# Side-chain swaps in a minibinder against a recombinase catalytic domain protein

The target was a resolvase/invertase-type recombinase catalytic domain-containing protein from a Deltaproteobacteria bacterium. Its binding site lay in the C-terminal part of the sequence shown and took in helices, strands and loops, with both hydrophobic and charged side chains. The binder was an 84-residue minibinder with three helices.

Target sequence: METKKLRVAIFSRLYSKDNLPIPRQKERLREEVWSRGYEIVAEFWEEDLPPDLPLEERRELKRFMTAVWNNALNIDGVFIIDFENLSLISRKEYLNLMIFFEQNDIMVITREGIYCPDEWMAGLSF

Starting binder sequence: MSAREEAEELLRELEEALEREKEKYVRVYRNSGGSEEGQEELRRIKTKGSVLFWLIHAVKSILRNLSPSSKERVRFIREIFELL

All structures were computed, and every effect on binding reflects a model's judgement of the interface, not a measurement. Each mutant was compared with its parent, the best design up to that point.

## Lys22Arg, Arg30Tyr and Glu79Gln

With arginine in place of Lys22, tyrosine in place of Arg30 and glutamine in place of Glu79, the binder scored level with the starting design, which remained the parent. Arg22 still lay against the target's Trp120 and Leu124 and added a hydrogen bond to the Trp120 backbone. Tyr30 exchanged a hydrogen bond to the target's Ser125 backbone for one to the Phe126 backbone, and rested against that residue. Gln79 turned a salt bridge with the target's Arg91 into a hydrogen bond. Each swap largely preserved an existing role, although opposing effects could have cancelled.

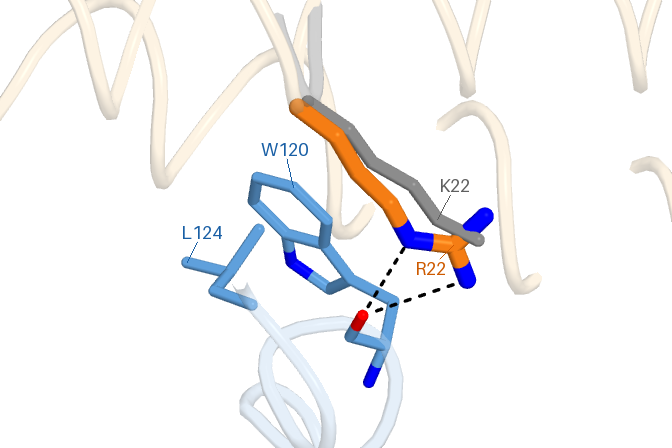
Lys22Arg beside the target's Trp120 and Leu124, with the old side chain in gray, the new one in orange and target residues in blue. Here and below, any dashes link polar atoms that lie close in one sampled model; a bond that most other predictions lack is treated as absent in the text.

## Ser69Arg

Arginine in place of Ser69 left predicted binding essentially unchanged, and the parent was kept. Neither side chain at this helix 3 position made a lasting contact with the target, so the added charge apparently had little to act on.

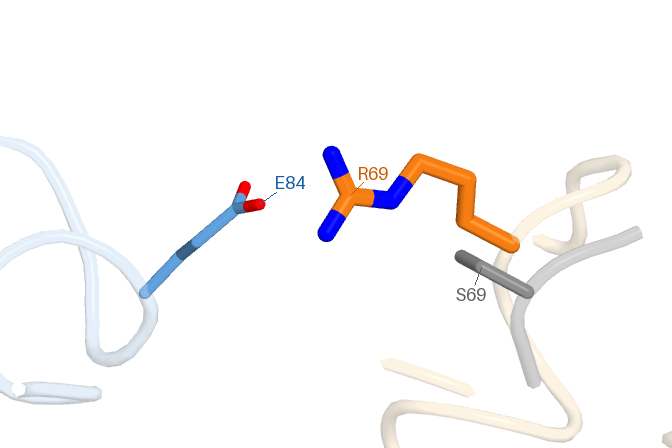
Ser69Arg, shown with the target's Glu84.

## Leu83Ile

A mutant with isoleucine in place of Leu83 scored about the same as the parent and was not retained. This helix 3 residue kept its contact with the target's Arg91 and also reached Leu95. Both isomers seemed to fit, and the extra contact brought no evident benefit.

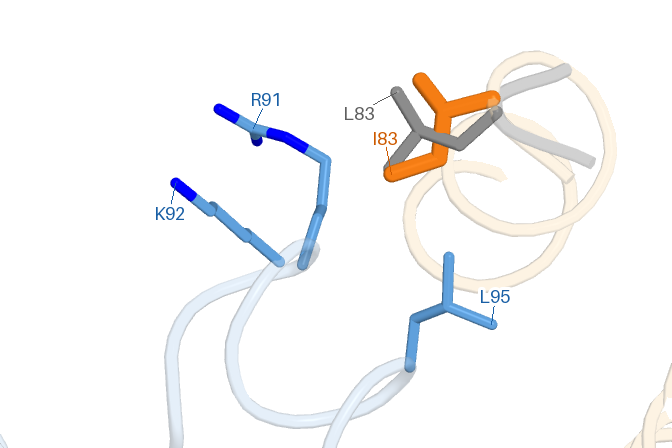
Leu83Ile with the target's Arg91, Lys92 and Leu95.

## Ile80Val

Valine in place of Ile80 came out ahead in the prediction, and this mutant became the parent. Both side chains sat in helix 3 against the target's Arg91, Tyr94 and Leu95. Elsewhere, the binder's Asn65 gained a hydrogen bond to the target's Glu112. Being one carbon smaller, valine may have let the binder settle more closely, but the unchanged local contacts did not establish this.

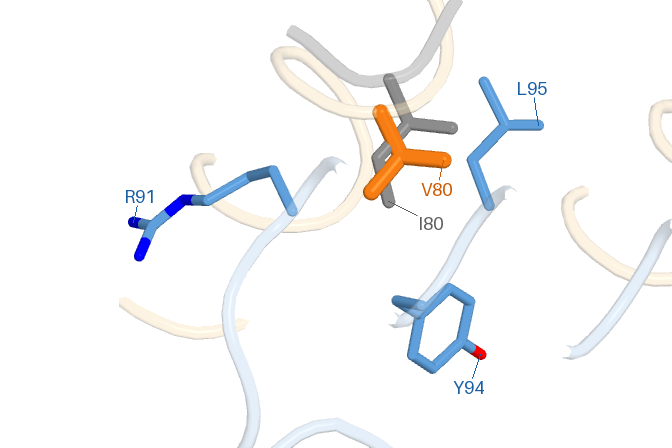
Ile80Val with the target's Arg91, Tyr94 and Leu95.

## Lys46Asn

Predicted binding was weaker with asparagine in place of Lys46, so the swap was dropped. From helix 2, lysine had formed a salt bridge with the target's Glu102 and touched Met121. Asparagine hydrogen-bonded to Asp118 and Trp120 instead, and the binder's Arg43 also lost its salt bridge with Glu102. A short, neutral side chain was probably a poorer match for this acidic region than a long, positive one.

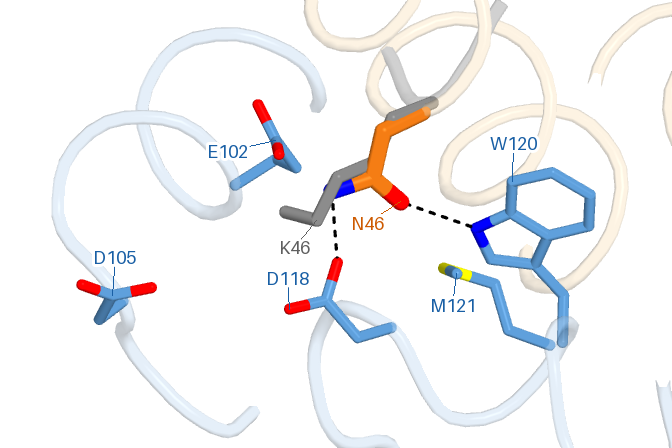
Lys46Asn with the target's Glu102, Asp118, Trp120 and Met121.

## Ser50Pro

Proline in place of Ser50 scored below the parent and was set aside. Serine, in the middle of helix 2, had hydrogen-bonded to the target's Trp120 and the Pro117 backbone. Proline only rested against Glu102 and Trp120, and the binder's Arg43 and Lys46 both lost their salt bridges with Glu102. Because proline lacks the backbone NH that a helix needs, distortion may have mattered more than the missing hydroxyl.

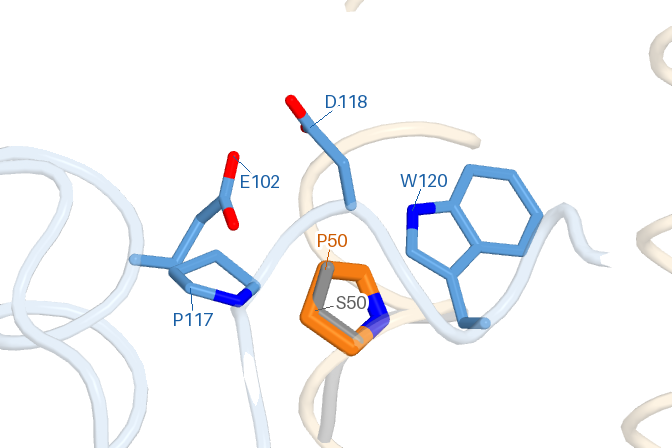
Ser50Pro with the target's Glu102, Pro117 and Trp120.

## His57Phe

The modelled interaction got stronger with phenylalanine in place of His57, and the swap was carried forward. Histidine in helix 2 had touched the target's Phe83 and Tyr115; phenylalanine kept both and added Gly113. Nearby, the binder's Trp54 gained contact with Phe83 and a hydrogen bond to Tyr94, while Ser50 formed a backbone hydrogen bond with Tyr115. The gain may have come from a better fit of this whole stretch, rather than from a specific need for phenylalanine.

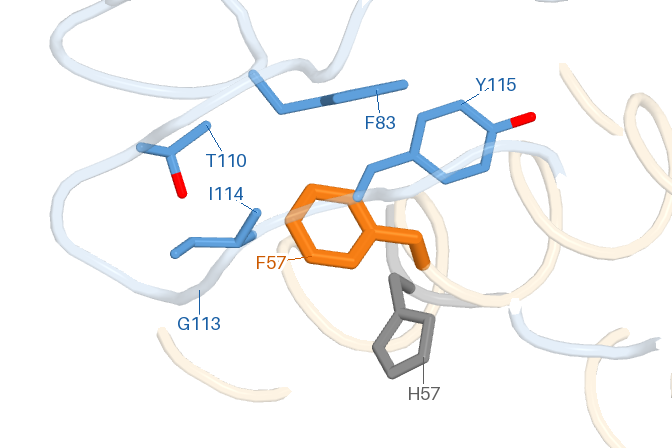
His57Phe with the target's Phe83, Gly113 and Tyr115.

## Arg73Gln

Glutamine in place of Arg73 lowered predicted affinity and was not kept. Arginine in helix 3 had lain against the target's Glu84 and formed a salt bridge with it, whereas glutamine offered only a hydrogen bond. With no other contact changes, the loss of charge and reach was the likely cause.

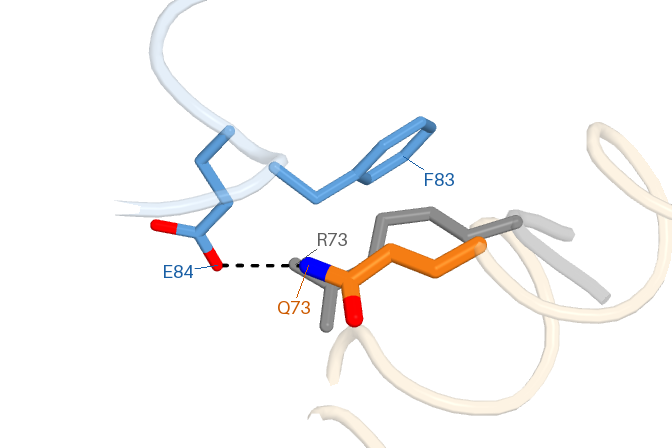
Arg73Gln with the target's Phe83 and Glu84.

## Glu79Ala

With alanine in place of Glu79, the mutant came out behind in the prediction, and the parent stood. Alanine still touched the target's Arg91 but could not form the salt bridge, and the binder's Val51 lost contact with Met98. Since glutamine had been tolerated here alongside other swaps, a polar partner for Arg91 may have mattered more than the charge itself.

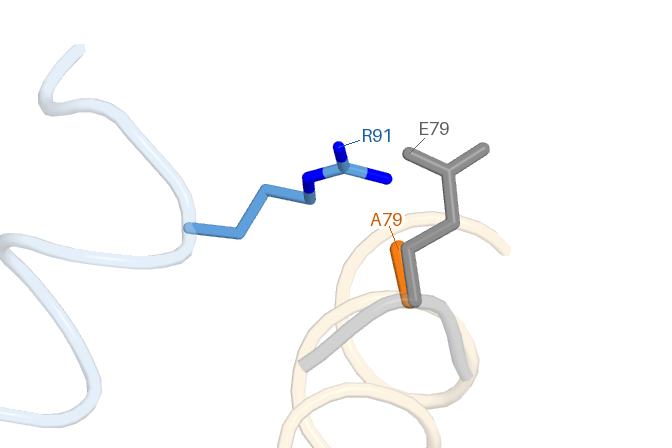
Glu79Ala with the target's Arg91.

## Thr47Arg, Phe57Gln and Ser69Arg

Arginine in place of Thr47, glutamine in place of Phe57 and arginine in place of Ser69 together made little difference to predicted affinity, and none was adopted here. Arg47 kept contact with the target's Ile99 and replaced threonine's hydrogen bond to Glu102 with a salt bridge, while the binder's Lys46 lost its own bridge to that residue. Gln57 held on to the target's Phe83 and Tyr115 but not Gly113. Arg69 this time paired with the target's Asp52. The new charge pairs may simply have offset the losses.

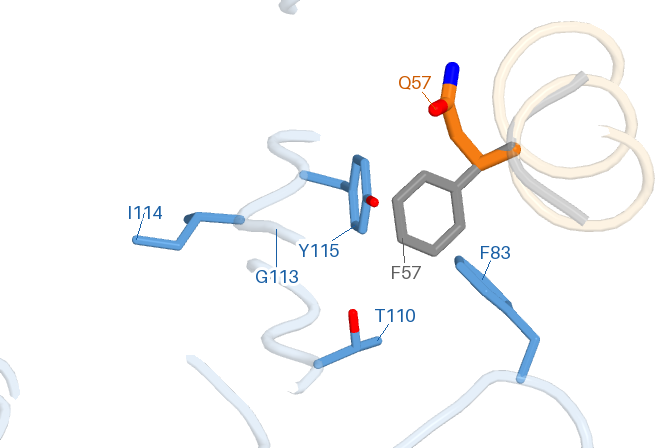
Phe57Gln with the target's Phe83, Gly113 and Tyr115.

## Leu18Tyr, Phe57Glu and Ala58Lys

The binder with tyrosine in place of Leu18, glutamate in place of Phe57 and lysine in place of Ala58 scored far below the parent and was discarded. Tyr18 in helix 1 touched the target's Trp120, as leucine had. Glu57 had no stable contact left, and Lys58 gave up alanine's contact with the target's Phe83 for a salt bridge with Glu112. Placing charges against the aromatic Phe83 and Tyr115 plausibly disrupted that patch, though no single swap could be blamed.

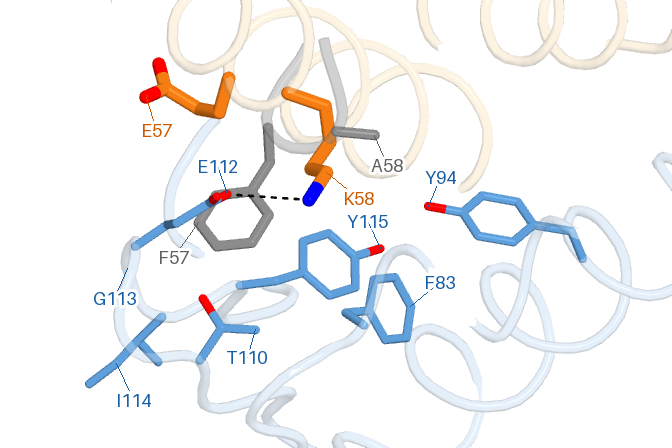
Phe57Glu and Ala58Lys with the target's Phe83, Glu112 and Tyr115.

## Ala58Pro, Phe76Glu and Val80Ile

Proline in place of Ala58, glutamate in place of Phe76 and isoleucine in place of Val80 weakened the modelled interaction, leaving the parent in place. Pro58 still touched the target's Phe83, and Ile80 had the same partners as valine. Phe76 in helix 3 had covered the target's Leu88, Ser90, Arg91 and Tyr94, but glutamate kept only Arg91, now with a salt bridge. Lost packing, a proline within helix 2 and the reversal of an earlier gain could each have contributed.

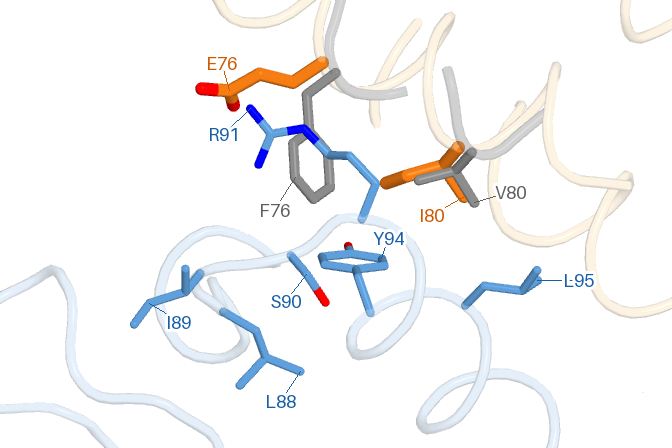
Val80Ile and Phe76Glu with the target's Leu88, Arg91, Tyr94 and Leu95.

## Phe76Asp

Predicted affinity was lower with aspartate in place of Phe76, and this swap was not kept. Aspartate formed a salt bridge with the target's Arg91 and touched Leu86, but lost Leu88, Ser90 and Tyr94. This single swap suggested that a charge pair could not replace the broad nonpolar surface of the ring, in keeping with the glutamate mutant.

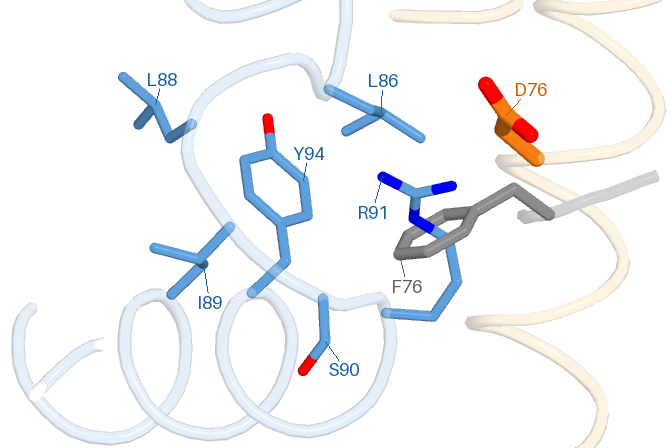
Phe76Asp with the target's Leu86, Leu88, Arg91 and Tyr94.

## Leu55Lys

Lysine in place of Leu55 made predicted binding much weaker and was dropped. In the parent, this helix 2 leucine only grazed the target's Tyr94, and lysine made no consistent contact, so direct contacts did not explain the size of the loss. The binder's Val51 also lost the target's Met98, and Lys46 lost its salt bridge with Glu102. Leucine may have supported the binder's own packing, or a charge may have been unwelcome beside a hydrophobic surface.

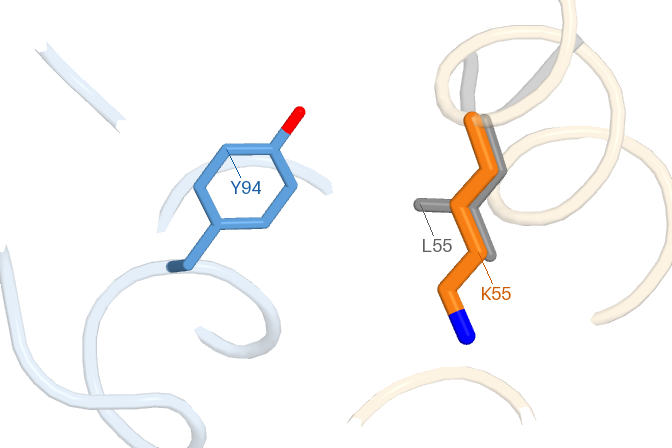
Leu55Lys with the target's Tyr94.

## Ser50Ala, Trp54Leu and Phe57Gln

A mutant with alanine in place of Ser50, leucine in place of Trp54 and glutamine in place of Phe57 scored above the parent and replaced it. Ala50 kept contact with the target's Glu102 and Pro117 but lost serine's hydrogen bonds. Leu54 retained Met98 and Phe101, giving up tryptophan's contacts with Phe83, Leu86, Val108 and Tyr115 and its hydrogen bond to Tyr94. Gln57 still met Phe83 and Tyr115, and the binder's Lys46 lost its salt bridge with Glu102.

The shrinking set of contacts did not account for the gain. Helix 2 may have sat more comfortably with less bulk and with helix-favoring alanine, but the credit belonged to the combination.

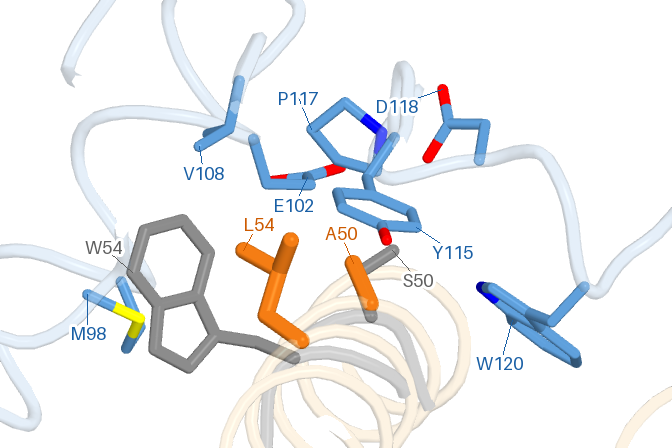
Trp54Leu and Ser50Ala with the target's Met98, Glu102, Tyr115 and Pro117.

## Phe53Pro

With proline in place of Phe53, the design came out far behind in the prediction, and the parent was retained. Phenylalanine had spanned the target's Tyr115, Glu119 and Trp120, whereas proline only brushed Trp120. The binder's Leu18 also lost Trp120, and Lys46 lost the salt bridge it made with Asp118 in this parent. The swap probably both removed a major packing group and disturbed helix 2.

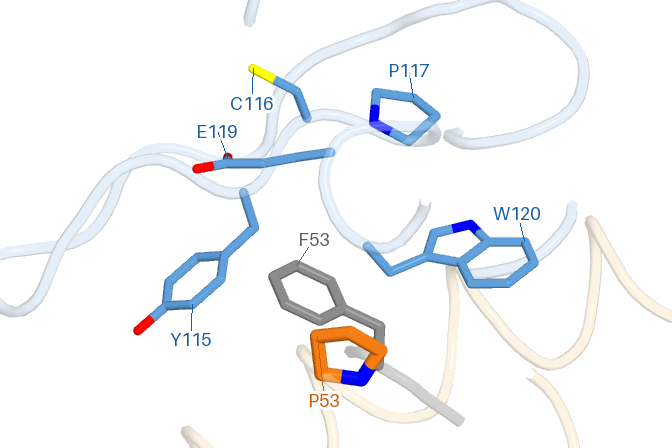
Phe53Pro with the target's Tyr115, Glu119 and Trp120.

## Lys46Ala, Ala50Met and Val80Thr

Alanine in place of Lys46, methionine in place of Ala50 and threonine in place of Val80 gave much lower predicted affinity, and none was kept. Ala46 touched the target's Trp120 but lost Met121 and the salt bridge with Asp118. Met50 added contacts with Tyr115, Cys116 and Trp120, while the binder's Leu54 lost Phe101. Thr80 lost Arg91 and brought a hydroxyl near Tyr94 and Leu95. Lost charge, crowding and added polarity were all plausible causes that could not be separated.

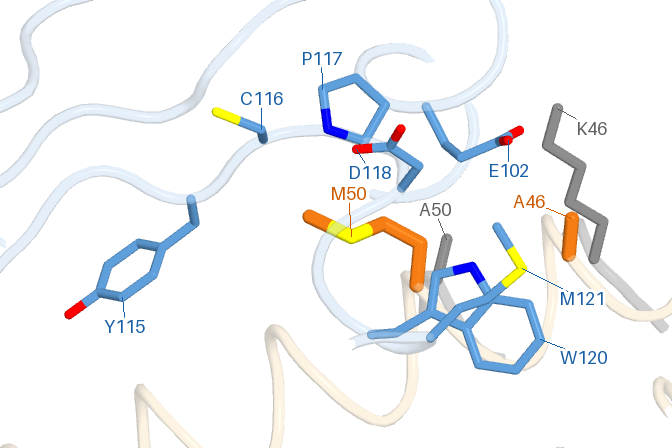
Ala50Met and Lys46Ala with the target's Glu102, Pro117, Asp118 and Trp120.

## The final design

The best design carried alanine in place of Ser50, leucine in place of Trp54, glutamine in place of His57 and valine in place of Ile80. It scored far above the starting design, and its interface was predicted with confidence.

Final binder sequence: MSAREEAEELLRELEEALEREKEKYVRVYRNSGGSEEGQEELRRIKTKGAVLFLLIQAVKSILRNLSPSSKERVRFIREVFELL

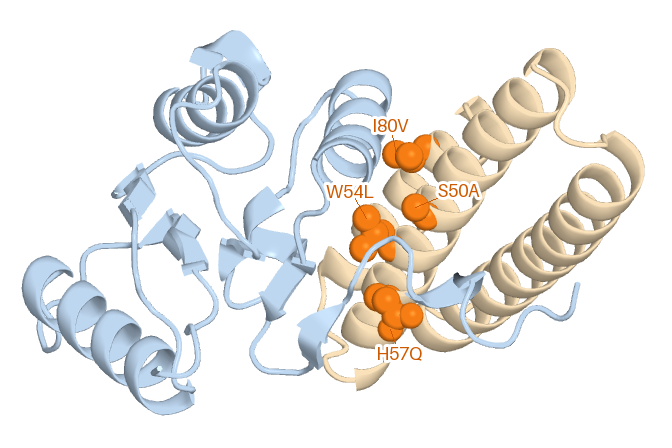
The final complex, with the target in pale blue, the binder in pale orange and side chains that differ from the start as orange spheres.

## What the predictions favored against this target

The predictions favored a largely hydrophobic interface carried by binder helices 2 and 3. Phe53 lay against the target's Tyr115 and Trp120, Val51 and Leu54 against Met98, and Phe76 and Val80 against Arg91 and Tyr94. Aromatic rings suited positions 53 and 76, valine was preferred to isoleucine at 80, and leucine was worth keeping at 55 despite its slight contact. The best combination had a small residue at 50, a medium aliphatic one at 54 and an uncharged one at 57. Helix 1 covered the target's Trp120, Leu124 and Phe126, though its positions were never tested singly.

Around this core, the predictions favored long, positive side chains at binder position 46, near the target's Glu102 and Asp118, and at 73, facing Glu84. Position 79 called for a polar partner for the target's Arg91. Changes to avoid were proline within helix 2, charges at 55 or 76 and, less certainly, charges at 57 and 58 or bulk at 50. Extra contacts, even salt bridges, did not by themselves bring stronger predicted binding.